Shaping a nanobody against the GINS protein PSF2

How does a binder grip a surface where acidic side chains, a few lysines and exposed hydrophobic groups lie side by side? Covering the hydrophobic groups releases water, but any charge buried along the way needs a new partner. This is the problem posed by a site on the probable DNA replication complex GINS protein PSF2 from Caenorhabditis. All structures and binding effects described here are computed, not measured.

The target sequence: MNAERCEFIAGNSLIEVIPSISDDRPIHLISGDIGPFEAGVPCRIPVWTAILMKRKHNCKVVAPQWMDVDELKKILTSETESQGLAKLPDHFFEISHMLVRDAREDIFEVEAVKSLVQDIYDRRDAKLRSSAIEFLRQNQTCHAQLDNVQLIEASSARATLEACRQMGAVVRNKHESTPL

The starting nanobody, of 125 residues: QVQLVESGGGSVQAGGSLRLSCAASGTTSGLKFMGWFRQAPGKEREGVAALRISKGRPYYADSVKGRFTVSLDNAKNTVYLQMNSLKPEDTALYYCAANYGASNYPLDAGFYRYWGQGTQVTVSA

Predicted complex (target, then binder):
Amino acid sequence: MNAERCEFIAGNSLIEVIPSISDDRPIHLISGDIGPFEAGVPCRIPVWTAILMKRKHNCKVVAPQWMDVDELKKILTSETESQGLAKLPDHFFEISHMLVRDAREDIFEVEAVKSLVQDIYDRRDAKLRSSAIEFLRQNQTCHAQLDNVQLIEASSARATLEACRQMGAVVRNKHESTPL
Amino acid sequence: QVQLVESGGGSVQAGGSLRLSCAASGTTSGLKFMGWFRQAPGKEREGVAALRISKGRPYYADSVKGRFTVSLDNAKNTVYLQMNSLKPEDTALYYCAANYGASNYPLDAGFYRYWGQGTQVTVSA
């Protein structure tokens, strides 16, 4: 699963916007209707739709409540103090990346938000690497701890495990080819 | 959830002053913004002044800059609007609003989820 596929899936999540224009005609989707829009009246739409409207300057995006410096600091503290992965809102990394990229002007203190999200990612990535190494040290006889892994992180964790297995195979082959 | 109660409205002659109060109760931890909005008869609700709670940073509509001052008393969870040099066009129903989310548009009513009942300000010529 690559980043583009994770963002596609995350794009079906609902987000609140404040339309800048009124449009009486709803948009008919398989998942339901979007609209009609009334300028200044908040509504909830899929993230991919919000981004399309933002590209035309037809809305202001309302960031999720967790996308705030104070809330992100609480999340980072929780992640730092826990040995396992803390539970995050669904599509946490994908939504934050999409909004910082495509709705930057709507995000309060966007540079601090971006930095904190990266710190959270780095801390969790370190935990995932440590878990993968410990799993391999035990000859893969125990379950790797993957609770609360986000979809985009699962791809990274899988790649780390595969790299560690390949390194293990190389070391084993060297050991076996030099008997005494 | 937060509950908001405005007070301090009334009648005053042009050039006079009033101070509005908005007492916040209930779940006040985590509030990011509080603001003042007003609606005159036949007009849309408009942002007047707002405050970023944690930073104390004020925001003002151009029409009230230099005349109105928004401030916060953290101990009382109360936001004030000091209105000086009042003009007849300041006549409106004034609302207090709050939100737990942050916004780059602190004077846009669409970003506020919690509202008081309003207090009337009337400025006579």

Numbering runs sequentially along each chain, not by an antibody scheme. Every swap is in the nanobody's binding loops, CDR1, CDR2 and CDR3. Each mutant is made from the current lead, initially the starting design, and compared with it.

Lys32→Arg in CDR1 would impair recognition of the target. True?

Result: Not true; predicted recognition stays about steady. Arginine keeps the lysine's salt bridges to target Asp68 and Glu71, though it stops resting against Asp70 and comes near the like charge of target Lys74. Lys32 stays.

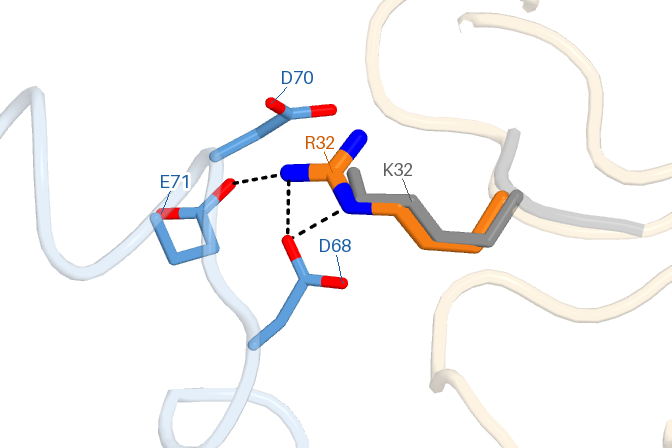
Lys32→Arg beside target Asp68, Asp70 and Glu71, with the old side chain gray, the new one orange and target residues blue. Each close-up shows one of several predicted models, with close polar atoms joined by dashes; the text follows the consensus of the predictions, so the two can differ.

Would Tyr105→Thr, Asp108→Thr and Phe111→Trp, together in CDR3, be expected to raise or lower binding?

Result: Lower it greatly, most likely. In the lead, Tyr105 hydrogen-bonds to target Asp106, Asp108 pairs with target Lys60, and Phe111 lies against target Ile18, Lys60 and Val62. The mutant cannot be placed reliably on the target, and no single swap can be blamed.

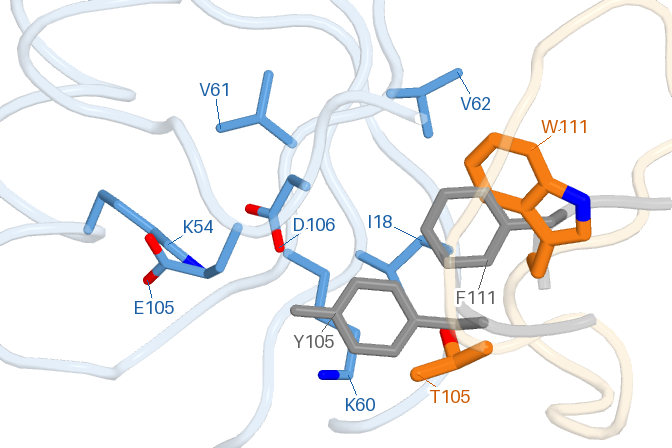
Phe111→Trp and Tyr105→Thr near target Ile18, Lys60, Val62 and Asp106.

Hypothetically, would Phe111→Tyr alone make binding worse or better?

Result: Far worse, by prediction. The only addition is a hydroxyl, yet no dependable bound arrangement emerges. The largely nonpolar patch around target Ile18 and Val62 may offer that group neither room nor a partner.

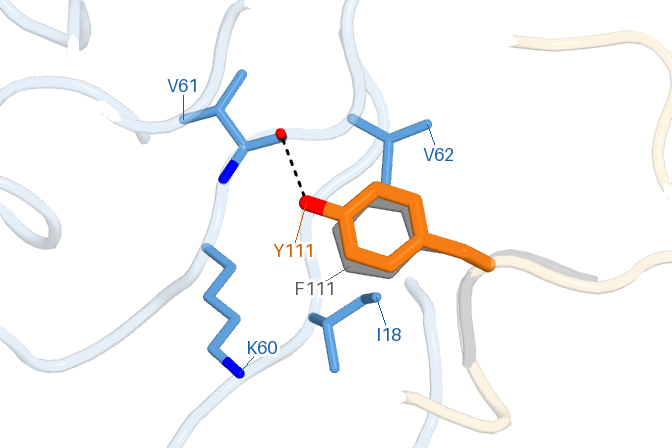
Phe111→Tyr with target Ile18, Lys60, Val61 and Val62.

Which is predicted to bind more tightly, the Tyr105→Lys mutant or the current lead?

Result: The lead, by a wide margin. Tyrosine rests on target Lys60 and Asp106, whereas the mutant's placement is uncertain. Losing the ring while bringing a positive charge toward Lys60 is a plausible cause.

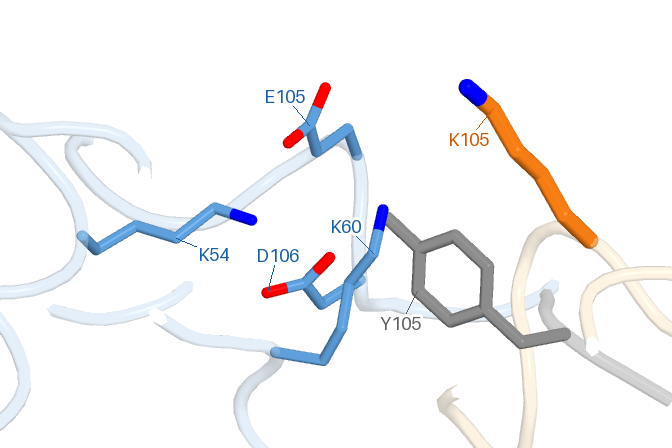
Tyr105→Lys with target Lys54, Lys60, Glu105 and Asp106.

Do Tyr100→Thr, Ala102→Pro and Tyr105→His, combined in CDR3, tend to improve or spoil binding?

Result: They spoil predicted binding severely. The original residues touch target Gln65, Phe108 and the Lys60 and Asp106 pair, respectively. Proline might distort the loop, but there is no trustworthy model of the complex, and the swaps cannot be separated.

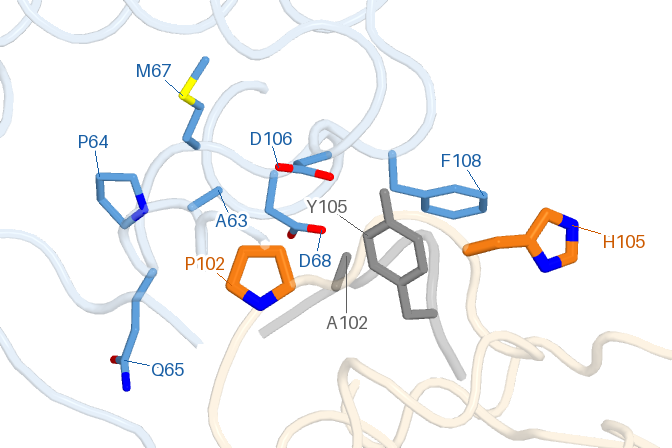
Ala102→Pro and Tyr105→His near target Gln65, Asp68, Asp106 and Phe108.

Is Asn104→Arg in CDR3 expected to increase affinity?

Result: No; a decrease is expected. Asparagine hydrogen-bonds to the backbone of target Glu105 and Ile107 while touching Phe108. Arginine lies along target Asp106, Ile107 and Phe108 without those bonds, which suggests that packing cannot replace them.

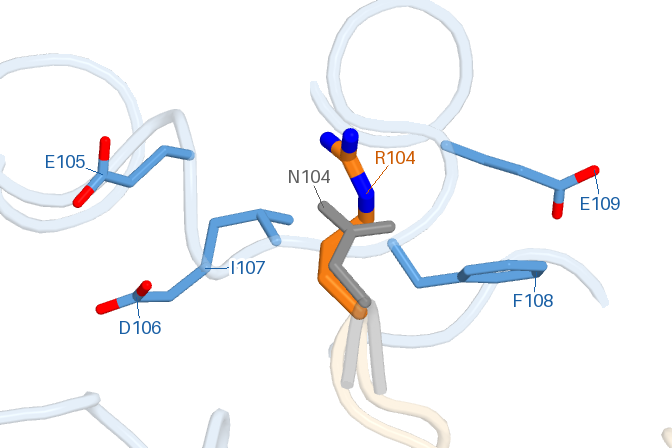
Asn104→Arg beside the target stretch from Glu105 to Glu109.

Phe111→Pro would impair recognition. True?

Result: True; predicted recognition is badly impaired. The mutant has no well-defined position on the target. Proline removes the ring covering target Ile18, Lys60 and Val62 and also constrains the backbone, and either change could be responsible.

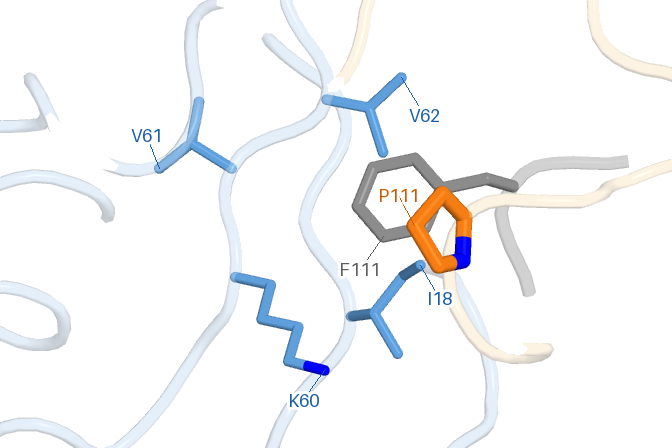
Phe111→Pro with target Ile18, Lys60, Val61 and Val62.

Would Asn104→Leu be expected to raise or lower binding?

Result: Lower it sharply, most likely. The modelled complex is too uncertain to inspect. Leucine is close to asparagine in size, but its side chain cannot hydrogen-bond, so the amide's bonds to the target backbone again appear important.

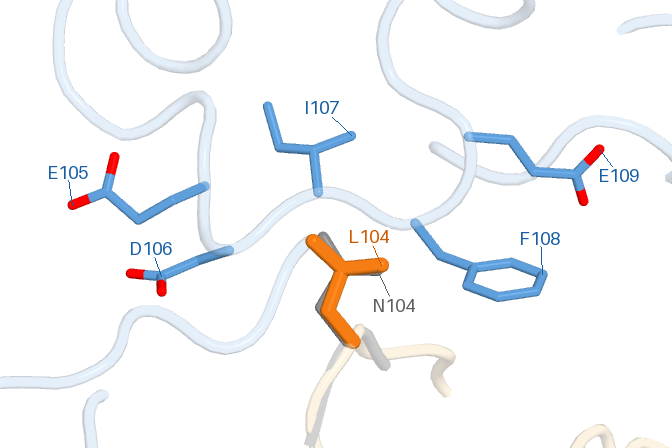
Asn104→Leu beside target Glu105, Ile107 and Phe108.

Would Arg52→Tyr in CDR2 make this nanobody worse or better at binding?

Result: Better, by prediction, and this mutant becomes the lead. Tyrosine gives up arginine's salt bridges to target Asp68 and Asp70 but stays against target Phe108, which may prefer an aromatic neighbour. Binder Lys32 picks up a bridge to Asp70, losing its bridge to Glu71 and its packing against Asp68.

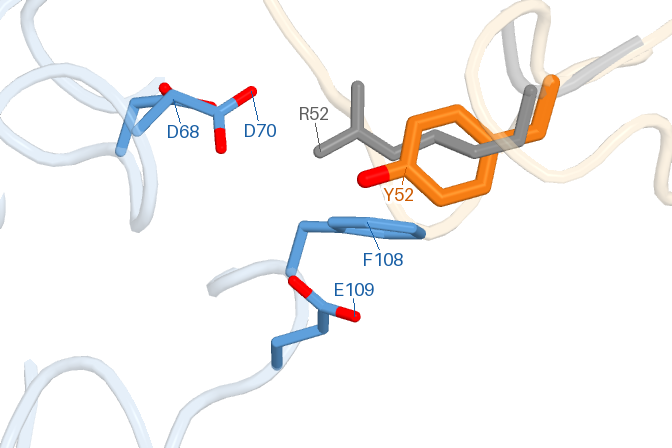
Arg52→Tyr with target Asp68, Asp70, Phe108 and Glu109.

Compare the Tyr105→His mutant with the current lead: which binds more tightly?

Result: The lead is predicted to. Histidine, like tyrosine, touches target Lys60 and Asp106 and hydrogen-bonds to Asp106, while binder Lys32 regains its packing against Asp68. These contacts do not explain the loss.

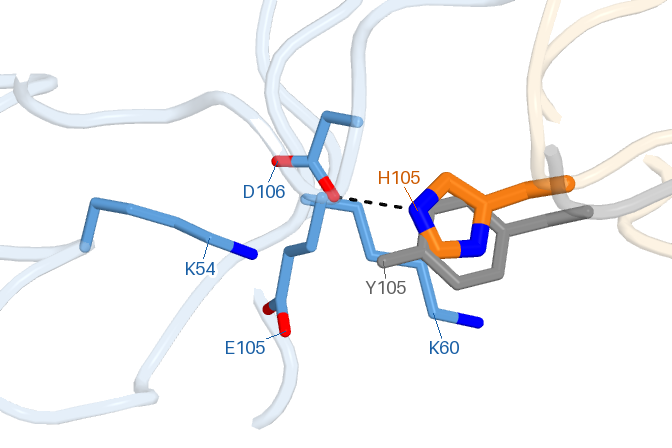
Tyr105→His with target Lys54, Lys60, Glu105 and Asp106.

Does Ala102→Val in CDR3 tend to improve or spoil binding?

Result: It improves computed binding and is carried forward. Alanine touches target Phe108, while the branched valine reaches Asp68 too, probably filling spare space. Elsewhere, binder Lys32 recovers its bridge to target Glu71, and binder Ser54 gains a hydrogen bond to target Asp70.

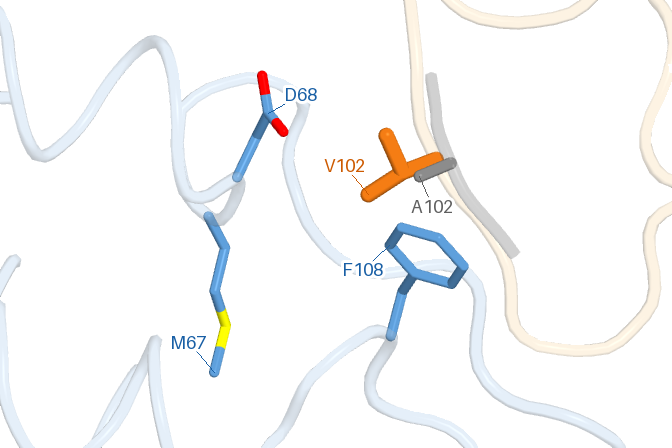
Ala102→Val with target Met67, Asp68 and Phe108.

Are Gly101→Arg, Ser103→Thr and Gly110→Ala, together in CDR3, expected to increase affinity?

Result: Yes, an increase is expected, and all three join the lead. Where glycine only grazes target Gln65, Arg101 forms a salt bridge with Glu16, lies across Val62 and Gln65, and hydrogen-bonds to the Ala63 backbone. Ala110 firms up a faint contact with target Ile18 and Gly40, while Thr103, like serine, just brushes Phe108. Binder Lys32 loses its Asp70 bridge. Arg101 changes the contacts most, but its contribution is not isolated.

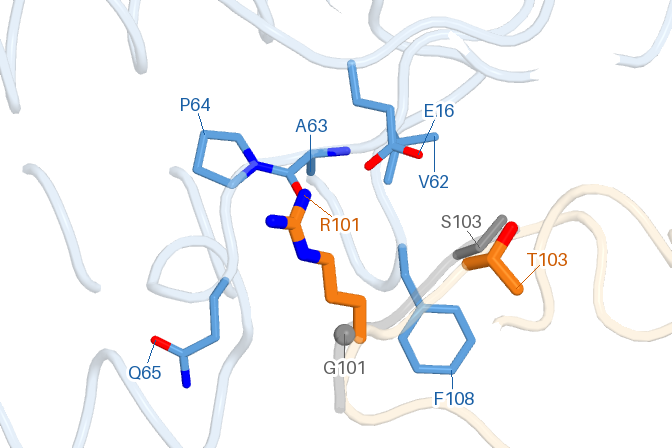
Gly101→Arg and Ser103→Thr near target Glu16, Val62, Ala63, Gln65 and Phe108.

On this new lead, Tyr105→His would impair recognition. True?

Result: Not true; predicted recognition holds roughly steady, and Tyr105 stays. Histidine keeps the target Lys60 contact and Asp106 hydrogen bond, though not the Asp106 packing. Binder Asn104 settles against target Asp106 and Ile107 but loses its bond to the Ile107 backbone. Perhaps the remodelled CDR3 now cushions a previously costly swap.

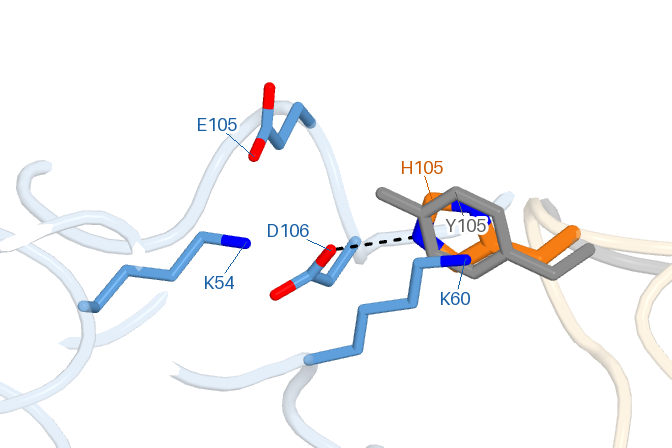
Tyr105→His beside target Lys54, Lys60, Glu105 and Asp106.

Relative to the current lead, would Lys32→Arg be expected to raise or lower binding?

Result: Neither; predicted binding is about unchanged, so lysine remains. Both side chains bridge to target Asp68 and Glu71, and arginine's added packing against Asp68 brings no evident benefit.

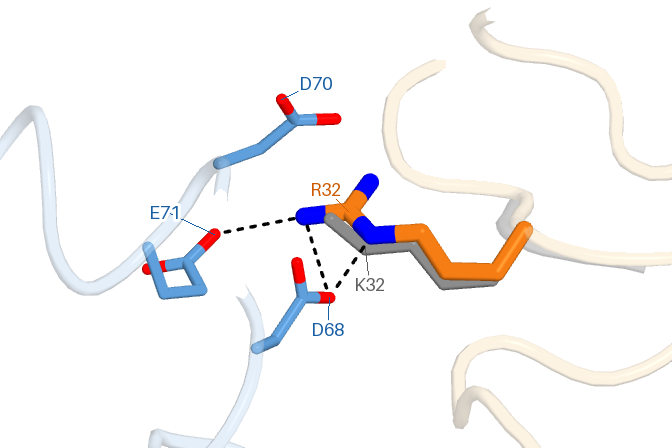
Lys32→Arg with target Asp68, Asp70 and Glu71.

Hypothetically, would Tyr52→Trp and Ser54→Arg in CDR2, with Tyr105→Ser, make binding worse or better?

Result: Worse, in the prediction. Trp52 extends from target Phe108 to Glu109, Arg54 replaces serine's hydrogen bond with salt bridges to target Asp70 and Glu109, and binder Lys32 also bridges to Asp70. Ser105 touches and hydrogen-bonds to target Lys60 but lets go of Asp106. That loss may outweigh the gains, although the bulkier CDR2 residues could carry their own costs.

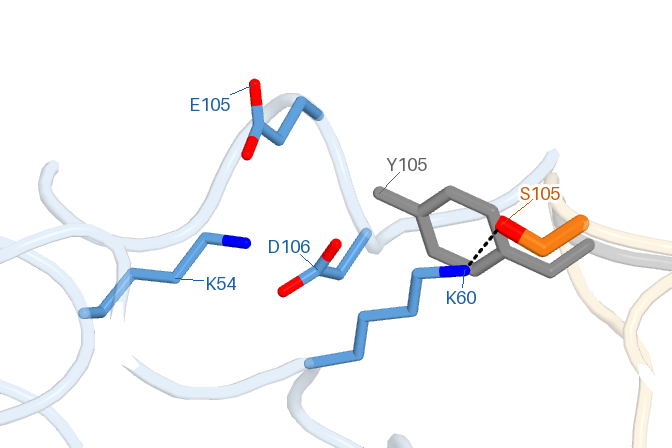
Tyr105→Ser with target Lys54, Lys60, Glu105 and Asp106.

Which binds more tightly, the current lead or a mutant with Lys32→Leu, Tyr59→Arg and Arg101→Phe?

Result: The lead, by a large predicted margin. Leu32 forfeits the bridges to target Asp68 and Glu71. Arg59 in CDR2 finds no lasting contact, where tyrosine skims target Phe108. Phe101 keeps only target Val62, losing Glu16, Ala63 and Gln65, though the backbone of binder Tyr100 gains a hydrogen bond to Gln65. The missing charge pairs are a likely cause, but no swap is tested alone.

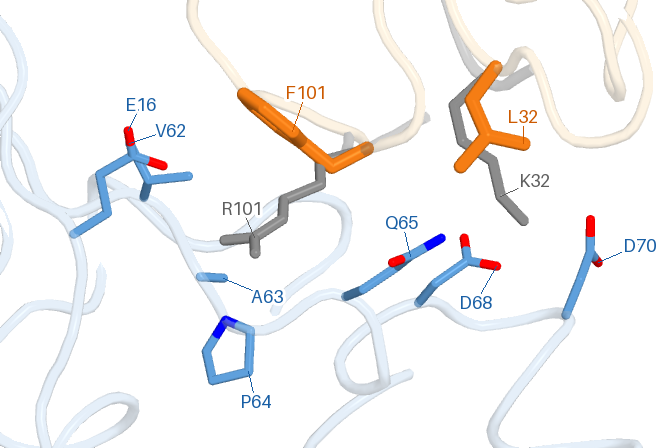
Arg101→Phe and Lys32→Leu near target Glu16, Val62, Gln65, Asp68 and Asp70.

Does Ala110→Asn tend to improve or spoil binding?

Result: It seems to do neither in the model, and alanine stays. Both residues sit against target Ile18 and Gly40, suggesting that this spot accepts a somewhat larger, polar group without rewarding it.

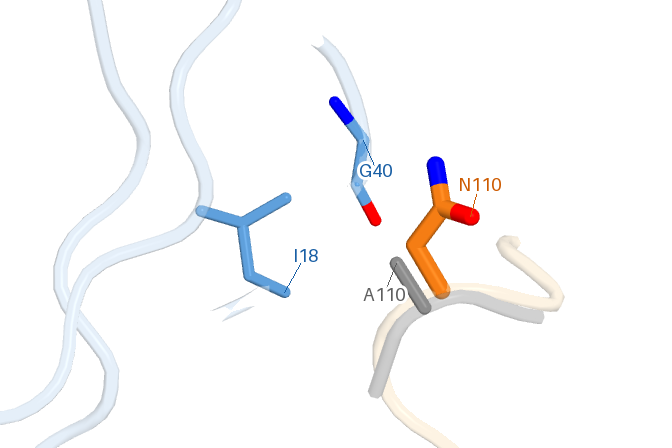
Ala110→Asn with target Ile18 and Gly40.

The best design overall carries Arg52→Tyr, Gly101→Arg, Ala102→Val, Ser103→Thr and Gly110→Ala. It is predicted to bind far better than the starting nanobody, and its interface is modelled with confidence.

Its sequence: QVQLVESGGGSVQAGGSLRLSCAASGTTSGLKFMGWFRQAPGKEREGVAALYISKGRPYYADSVKGRFTVSLDNAKNTVYLQMNSLKPEDTALYYCAANYRVTNYPLDAAFYRYWGQGTQVTVSA

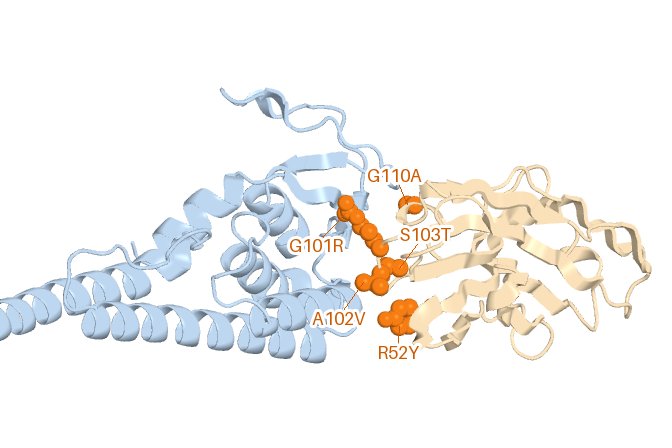
The whole final complex, with the target pale blue, the binder pale orange and side chains that differ from the start as orange spheres.

What does this target want from a binder? The predictions favor an interface carried mainly by CDR3, with help from the other loops. Around target Phe108 they favor aromatic and nonpolar packing, supplied by binder Phe33, Tyr52 and Val102. They also favor well-placed charges: lysine or arginine at binder position 32 for target Asp68 and Glu71, and Arg101 for target Glu16. Binder Arg113 also pairs with Glu16, and Asp108 with target Lys60, though neither is tested alone. Extra salt bridges are no guarantee, as the CDR2 swaps suggest.

Binder position 104 does best with asparagine bonded to the target backbone, and 105 with tyrosine reaching target Asp106, histidine matching it only in the later lead. Position 110 accepts alanine or asparagine. Phe111 is worth keeping because its replacements fare badly in the starting design, although it is not among the final design's main contacts. The predictions argue against leucine or arginine at 104, lysine at 105, tyrosine or proline at 111 and, more tentatively, removing the positive charges at 32 and 101 together.